# Reading a nanobody's interface with a helix-turn-helix protein

The surface this nanobody covers is a stretch of helices and neighbouring loops, where hydrophobic and charged side chains lie together. It belongs to the target, a helix-turn-helix protein from the Rhizobium/Agrobacterium group.

Target sequence: MGHVHRSTLEINMDQIKFEDAPTGAETRTGVSVRIARIAKGYSLEDLAIATGLTEAEILAVEDGLTVDAHHVQRIEHALS

Starting nanobody: QVQLQESGGGLVQAGGSLRLSCAASAASISGYRVGWYRQAPGKERAAAAAAYSDGTTAAADSVKGRFTISRDNAKNTVYLQMNSLKPEDTAVYYCAASSDSGAEYDYWGQGTQVTVSS

Modelled complex:
């Protein structure tokens, strides 16, 4: 049984598979965006309307697939 | 609950193609968001492509037009078709799954090595 460690680690140990693989900044930002959207109860369609982005563009940000800072900024602003 | 196993990796020359498979077991992959991630030596893990339960797909800008993710729910498998491979695509490729409402991917495969020689 494996478990992904968070970047701010508690010291636990040798038995964890799938260990502290570093996660890139785009993925971390995307996870934060997804968490925020879900917490506000927005659908992808709701966020698309609020941002003027397509659902595909939003998904690309949430899954860390895009480096387009303008898309990230519009989404973060709409969720703030 | 769902268990994932990648296959299809290997050594290929630049310009070549590979198709990776992510076979799911212990539960149906239907209804899951599935992503492909990759990690090159000394680099952070990065998303390469994702497929959603509604049929929507996306690919990272660095691989757009070259990588295509697809899902076959009847075979309980997700594929990553990789064309026009470059040496910088060399990495261990992982598939991962979560519900569409999940913030992070909960289930990960063990990885399959892709090596692209120049």
């Amino acid at each position: 049984m494996g478990h992904v460690h968070r970047s701010t680690l508690e010291i636990n140990m040798d038995q964890i598979k799938f260990e502290d693989a570093p996660t890139g900044a785009e993925t971390r930002t995307g996870v934060s965006v997804r968490i925020a959207r879900i917490a506000k109860g927005y659908s992808l369609e709701d966020l698309a309307i609020a941002t003027g982005l397509t659902e595909a563009e939003i998904l690309a940000v949430e899954d860390g697939l895009t480096v387009d800072a303008h898309h990230v900024q519009r989404i973060e602003h709409a969720l703030s | 609950q769902v268990q994932l196993q990648e296959s299809g990796g290997g050594l290929v020359q630049a310009g070549g193609s590979l198709r990776l498979s992510c076979a799911a077991s212990a539960a149906s992959i239907s209804g899951y968001r599935v992503g492909w991630y990759r990690q090159a030596p000394g680099k952070e893990r990065a998303a390469a492509a994702a497929a959603y339960s509604d049929g929507t797909t996306a690919a990272a800008d660095s691989v757009k037009g070259r990588f295509t993710i697809s899902r076959d729910n009847a075979k309980n498998t997700v594929y990553l078709q990789m064309n026009s491979l470059k040496p910088e695509d060399t990495a261990v490729y992982y598939c991962a799954a979560s519900s569409d409402s999940g913030a992070e991917y909960d289930y990960w495969g063990q990885g399959t090595q892709v090596t692209v020689s120049s």

The structures and outcomes here are all computed, with no affinity measurements behind them. Residues are numbered sequentially along each chain, without an antibody numbering scheme. Each candidate is made from, and compared with, the current lead, which is initially the starting nanobody.

## Y52F+Y105R

What is your verdict on Y52F+Y105R: a help, a hindrance, or neither for binding?

Prediction: A large hindrance. In the starting nanobody, Tyr52 in CDR2 rests against the target's Leu59 and Asp63, and both it and Tyr105 in CDR3 hydrogen-bond to Asp63. The candidate removes both hydroxyls and has no reliable pose. Losing those bonds may be responsible, but neither substitution can be singled out.

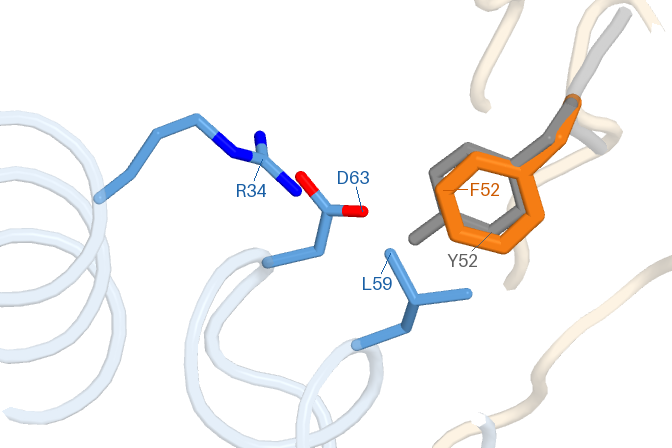
Close-up of Y52F with the target's Arg34, Leu59 and Asp63, showing the old side chain in gray, the new one in orange and target residues in blue. The close-ups each come from a single predicted structure, whose polar contacts are dashed; the discussion ignores those that don't recur across predictions.

## T56I

If you introduce T56I, does binding go down?

Prediction: No, it goes up. Thr56 in CDR2 only grazes the target's Leu59, whereas isoleucine, in a shifted pose, lies against Glu55 and Ala56. The larger nonpolar side chain probably covers this helix better. This candidate becomes the current lead.

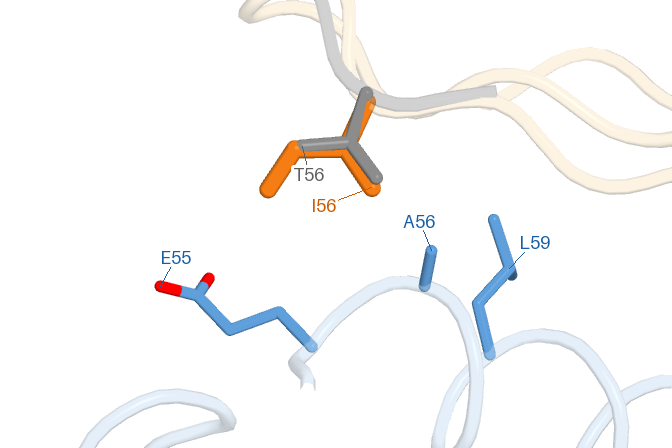
Close-up of T56I with the target's Glu55, Ala56 and Leu59.

## R33I

Following R33I, how does the binder compare with the current lead?

Prediction: It binds far worse. Arg33 in CDR1 forms a salt bridge with the target's Asp63 and leans on Arg34 despite their shared charge. Isoleucine cannot make that bridge, which may be why no dependable pose emerges.

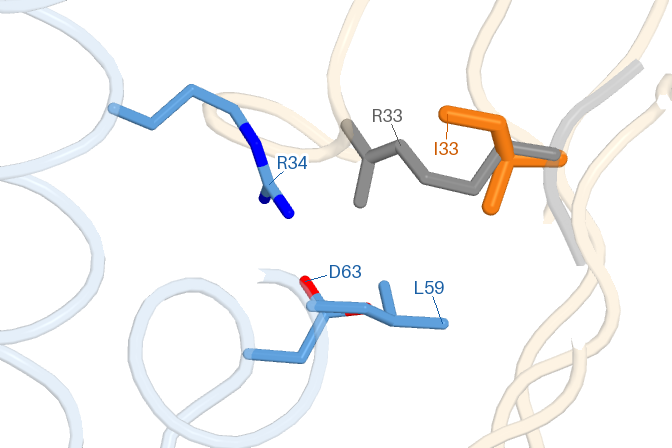
Close-up of R33I with the target's Arg34, Leu59 and Asp63.

## T57S+S101D

Is T57S+S101D a help, a hindrance, or neither?

Prediction: A help. Position 57 in CDR2 brushes the target's Ala56 and Leu59 both before and after, as position 101 in CDR3 does Ile38. The pose shifts, but these faint contacts do not explain the gain or show which substitution supplies it. Both are carried forward.

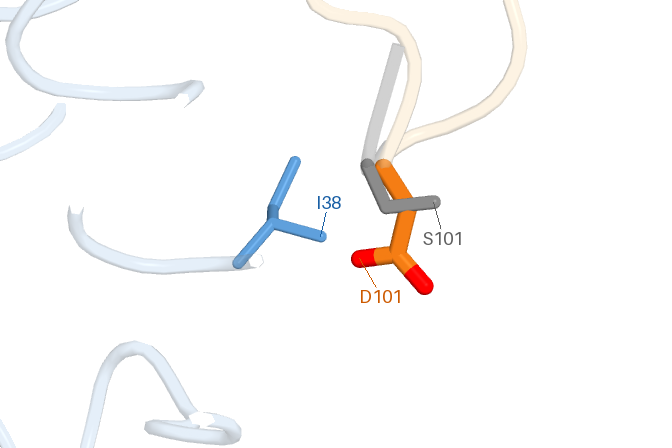
Close-up of S101D with the target's Ile38.

## Y52R

Does binding drop if you introduce Y52R?

Prediction: No, it rises sharply. In the lead's present pose, Tyr52 lies against the target's Leu44 and Leu59 and hydrogen-bonds to Glu62. Arginine keeps both leucine contacts, but gives up that bond and sits near the positive Arg37, so its own contacts do not explain the gain.

The benefit may come from how the rest of the binder settles: Ile56 now presses on Leu59, Asp101 on Ile38, and Arg33 on Asp63 instead of Arg34. This candidate becomes the current lead.

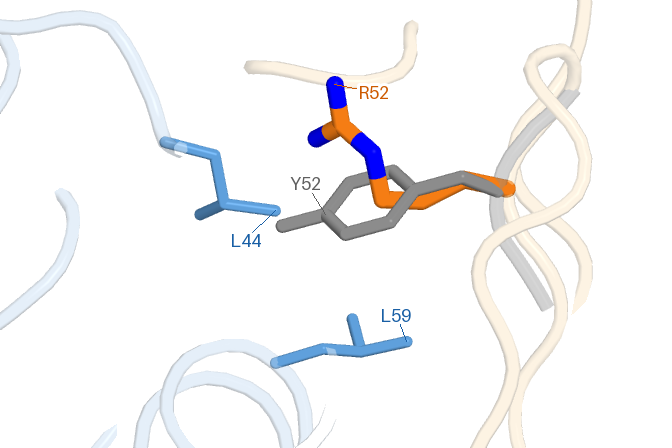
Close-up of Y52R with the target's Leu44 and Leu59.

## G102A+Y107L

After G102A+Y107L, how does the binder measure up to the current lead?

Prediction: It binds comparably. Both positions are in CDR3. Glycine and alanine at 102 merely skim the target's Arg34, and neither tyrosine nor leucine at 107 makes lasting contact, so there seems little to gain or lose. The lead is unchanged.

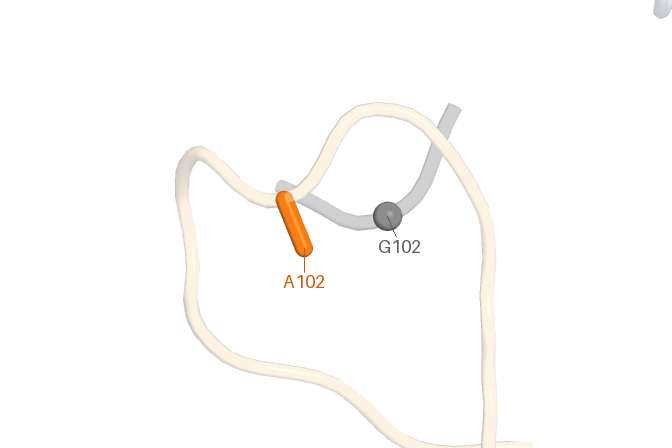
Close-up of G102A, with no target residue near enough to be drawn.

## R33K

Would you call R33K a help, a hindrance, or neither?

Prediction: A hindrance. Lysine preserves the salt bridge with the target's Asp63 and remains near Arg34, but no longer fits snugly against Asp63. The binder's Gly102 gains a backbone hydrogen bond to Arg34, and its Asp54 moves clear of the like-charged Glu55, yet these do not compensate. Arginine's broad, flat tip seems to matter alongside its charge.

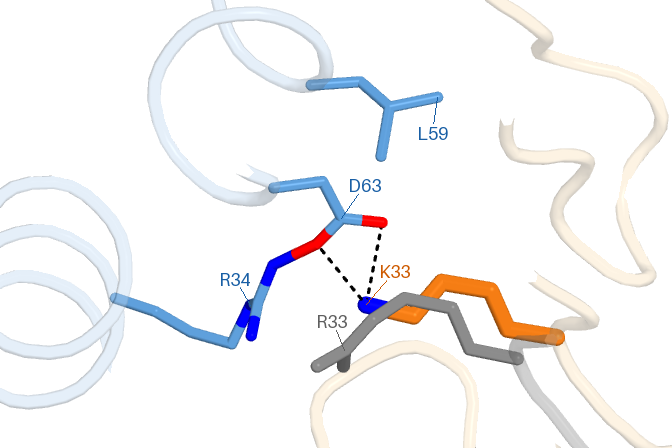
Close-up of R33K with the target's Arg34, Leu59 and Asp63.

## R33E

With R33E in place, does binding go down?

Prediction: Yes, it drops steeply. An acid replaces the arginine that pairs with the target's Asp63, and the candidate finds no credible pose. Glutamate might have complemented the nearby Arg34, but the result suggests that matching Asp63 matters more.

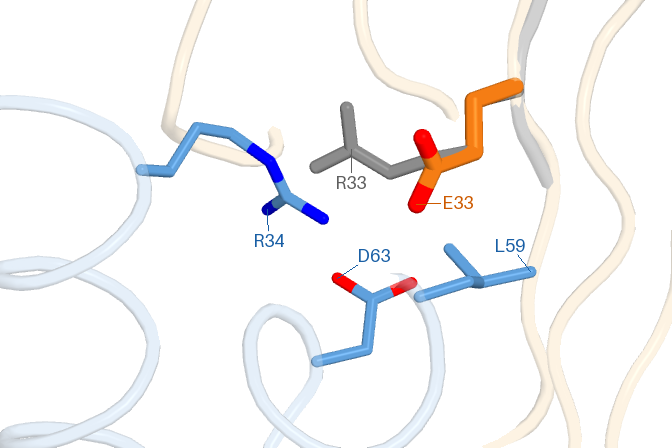
Close-up of R33E with the target's Arg34, Leu59 and Asp63.

## I56S

Following I56S, where does the binder stand against the current lead?

Prediction: It binds much worse. Ile56 covers the target's Glu55, Ala56 and Leu59, while serine only just reaches Leu59. Together with the earlier threonine, this suggests that small polar side chains leave too much of the helix uncovered.

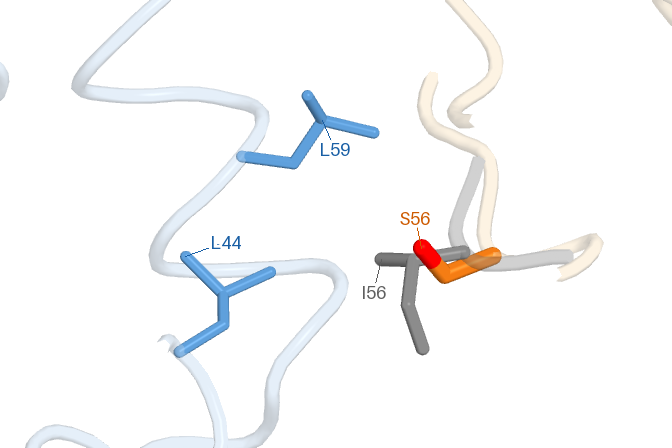
Close-up of I56S with the target's Leu44 and Leu59.

## Y105D

What is your verdict on Y105D: help, hindrance, or neither?

Prediction: A severe hindrance. Tyr105 rests on the target's Asp63 and hydrogen-bonds to it, whereas aspartate holds no stable contact. It is probably too short, and carries the same charge as Asp63. The lead's salt bridge from Asp101 to the target's Arg37 also disappears.

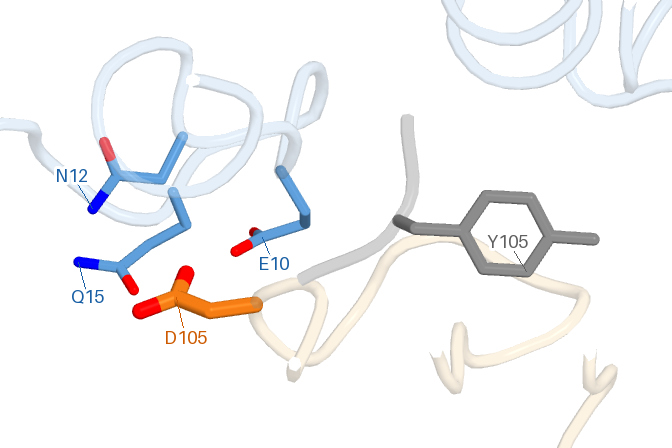
Close-up of Y105D with the target's Glu10, Asn12 and Gln15.

## A50I+R52W

If you introduce A50I+R52W, does binding fall?

Prediction: Yes, a long way. In CDR2, Ala50 sits against the target's Leu59 and Asp63, and Arg52 against Leu44 and Leu59. With isoleucine and tryptophan there, no trustworthy pose is found. Added bulk may crowd the area around Leu59, though either substitution could be responsible.

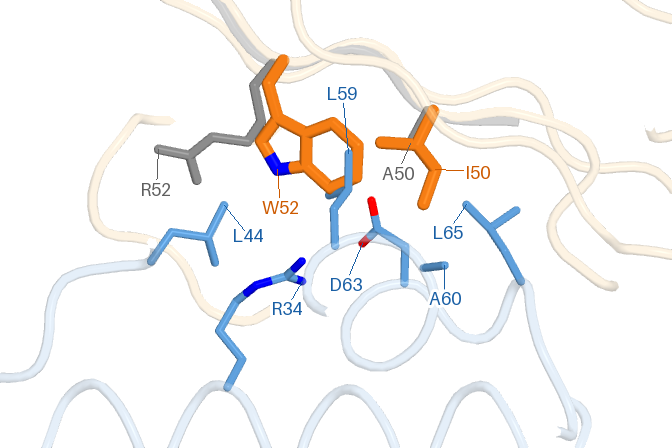
Close-up of A50I+R52W with target residues including Leu44, Leu59 and Asp63.

## D101G

After D101G, how does the binder compare with the current lead?

Prediction: It binds worse. Asp101 forms a salt bridge with the target's Arg37 and nestles against Ile38; glycine loses the bridge and scarcely meets Ile38. The binder's Arg33 and Ala103 settle against Arg34, with Arg33 fitting less closely to Asp63. The acid appears to help hold CDR3 on this positive patch.

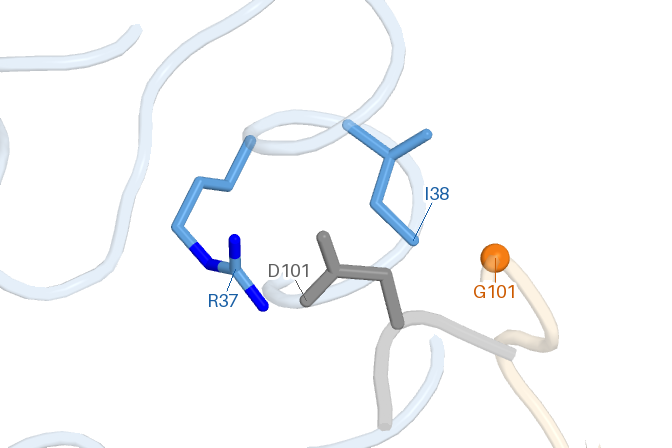
Close-up of D101G with the target's Arg37 and Ile38.

## R33I

In the current lead, is R33I a help, a hindrance, or neither?

Prediction: A major hindrance. As before, isoleucine removes the charge that pairs with the target's Asp63, and the pose becomes uncertain. The contacts gained since the earlier attempt apparently cannot replace that salt bridge.

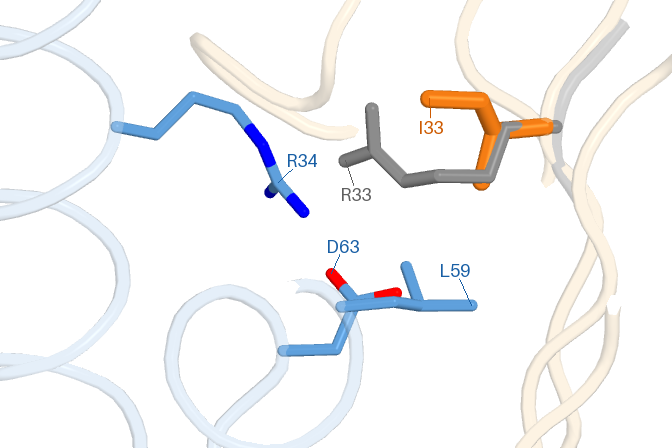
Close-up of R33I with the target's Arg34, Leu59 and Asp63.

## R52H

Does introducing R52H lower binding?

Prediction: Yes, greatly. Histidine keeps arginine's contact with the target's Leu44 but loses Leu59. Elsewhere, the binder's Ile56 slips off Leu59, Asp101 loses its bridge to Arg37, and Arg33 leans on Arg34 rather than Asp63. The shorter side chain may be unable to span both leucines and support the surrounding fit.

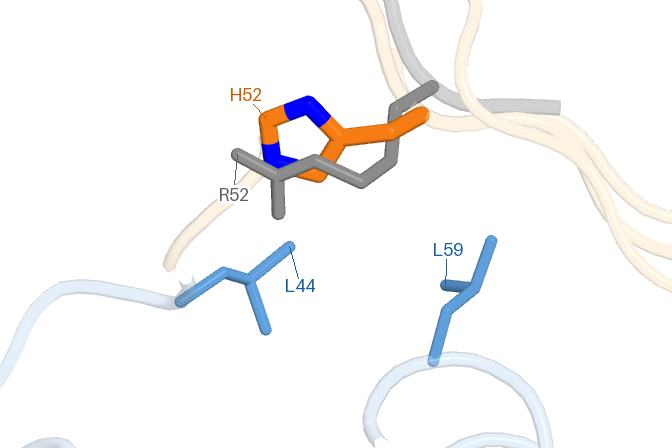
Close-up of R52H with the target's Leu44 and Leu59.

## S57A

Following S57A, how does the binder fare against the current lead?

Prediction: It binds about as well. Serine and alanine both touch the target's Ala56 and Leu59 only lightly, so the hydroxyl seems to contribute little. The lead keeps Ser57.

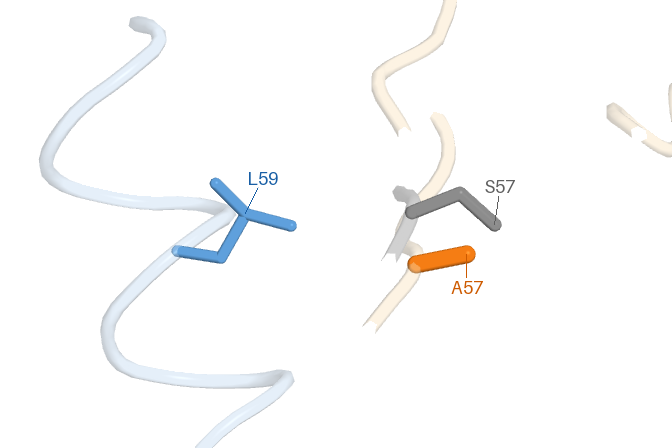
Close-up of S57A with the target's Leu59.

## D101L+A103F

How would you judge D101L+A103F: a help, a hindrance, or neither?

Prediction: A large hindrance. Leucine at 101 gives up the target's Arg37 and Ile38. Further along CDR3, phenylalanine at 103 retains alanine's backbone hydrogen bond to Arg34 and contact with Ile35, and also reaches Ile38; the binder's Arg33 comes to rest on Arg34. The lost salt bridge is a plausible cause, consistent with D101G, but phenylalanine's own effect is not isolated.

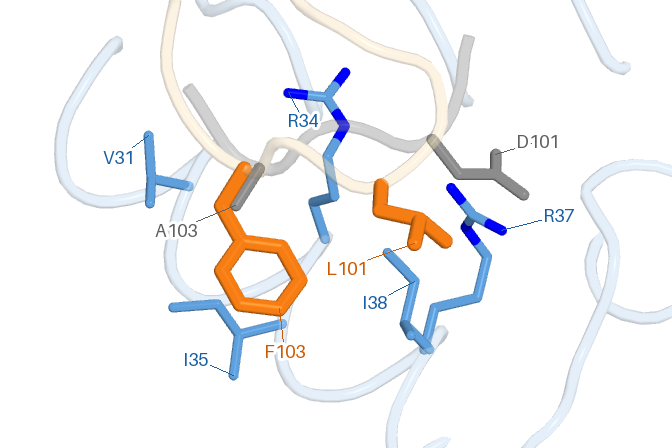
Close-up of D101L+A103F with target residues including Arg34, Ile35, Arg37 and Ile38.

## What this target wants from a binder

The best design overall carries Y52R+T56I+T57S+S101D. It is predicted to bind far better than the starting nanobody, and its modelled interface is confident.

Final nanobody: QVQLQESGGGLVQAGGSLRLSCAASAASISGYRVGWYRQAPGKERAAAAAARSDGISAAADSVKGRFTISRDNAKNTVYLQMNSLKPEDTAVYYCAASSDDGAEYDYWGQGTQVTVSS

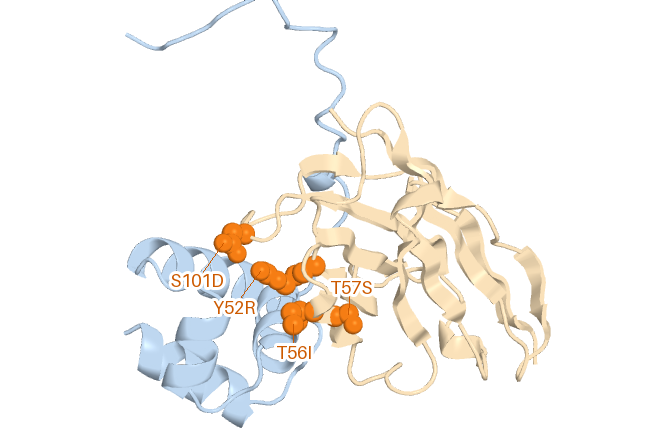
The whole final complex, with the target in pale blue, the binder in pale orange and side chains that differ from the start as orange spheres.

The predictions favor surrounding the target's Asp63 with the binder's Arg33, for a close-fitting salt bridge, and Tyr105, for a hydrogen bond and ring contact. They favor long, flexible Arg52 across the target's Leu44 and Leu59, hydrophobic Ile56 over Glu55, Ala56 and Leu59, and acidic Asp101 beside Arg37.

The binder's framework also contributes, though no candidate alters it: Glu44 and Arg45 engage the target's loop from Pro22 to Gly24, while Ala47, Ala60 and Asp61 meet Leu65. Binder positions 57, 102 and 107 appear tolerant of the substitutions tried.

The predictions argue against replacing Arg33, even with lysine, and against histidine at 52, small polar residues at 56, an acid at 105, or removing the acid at 101. Enlarging positions 50 and 52 together is also disfavored.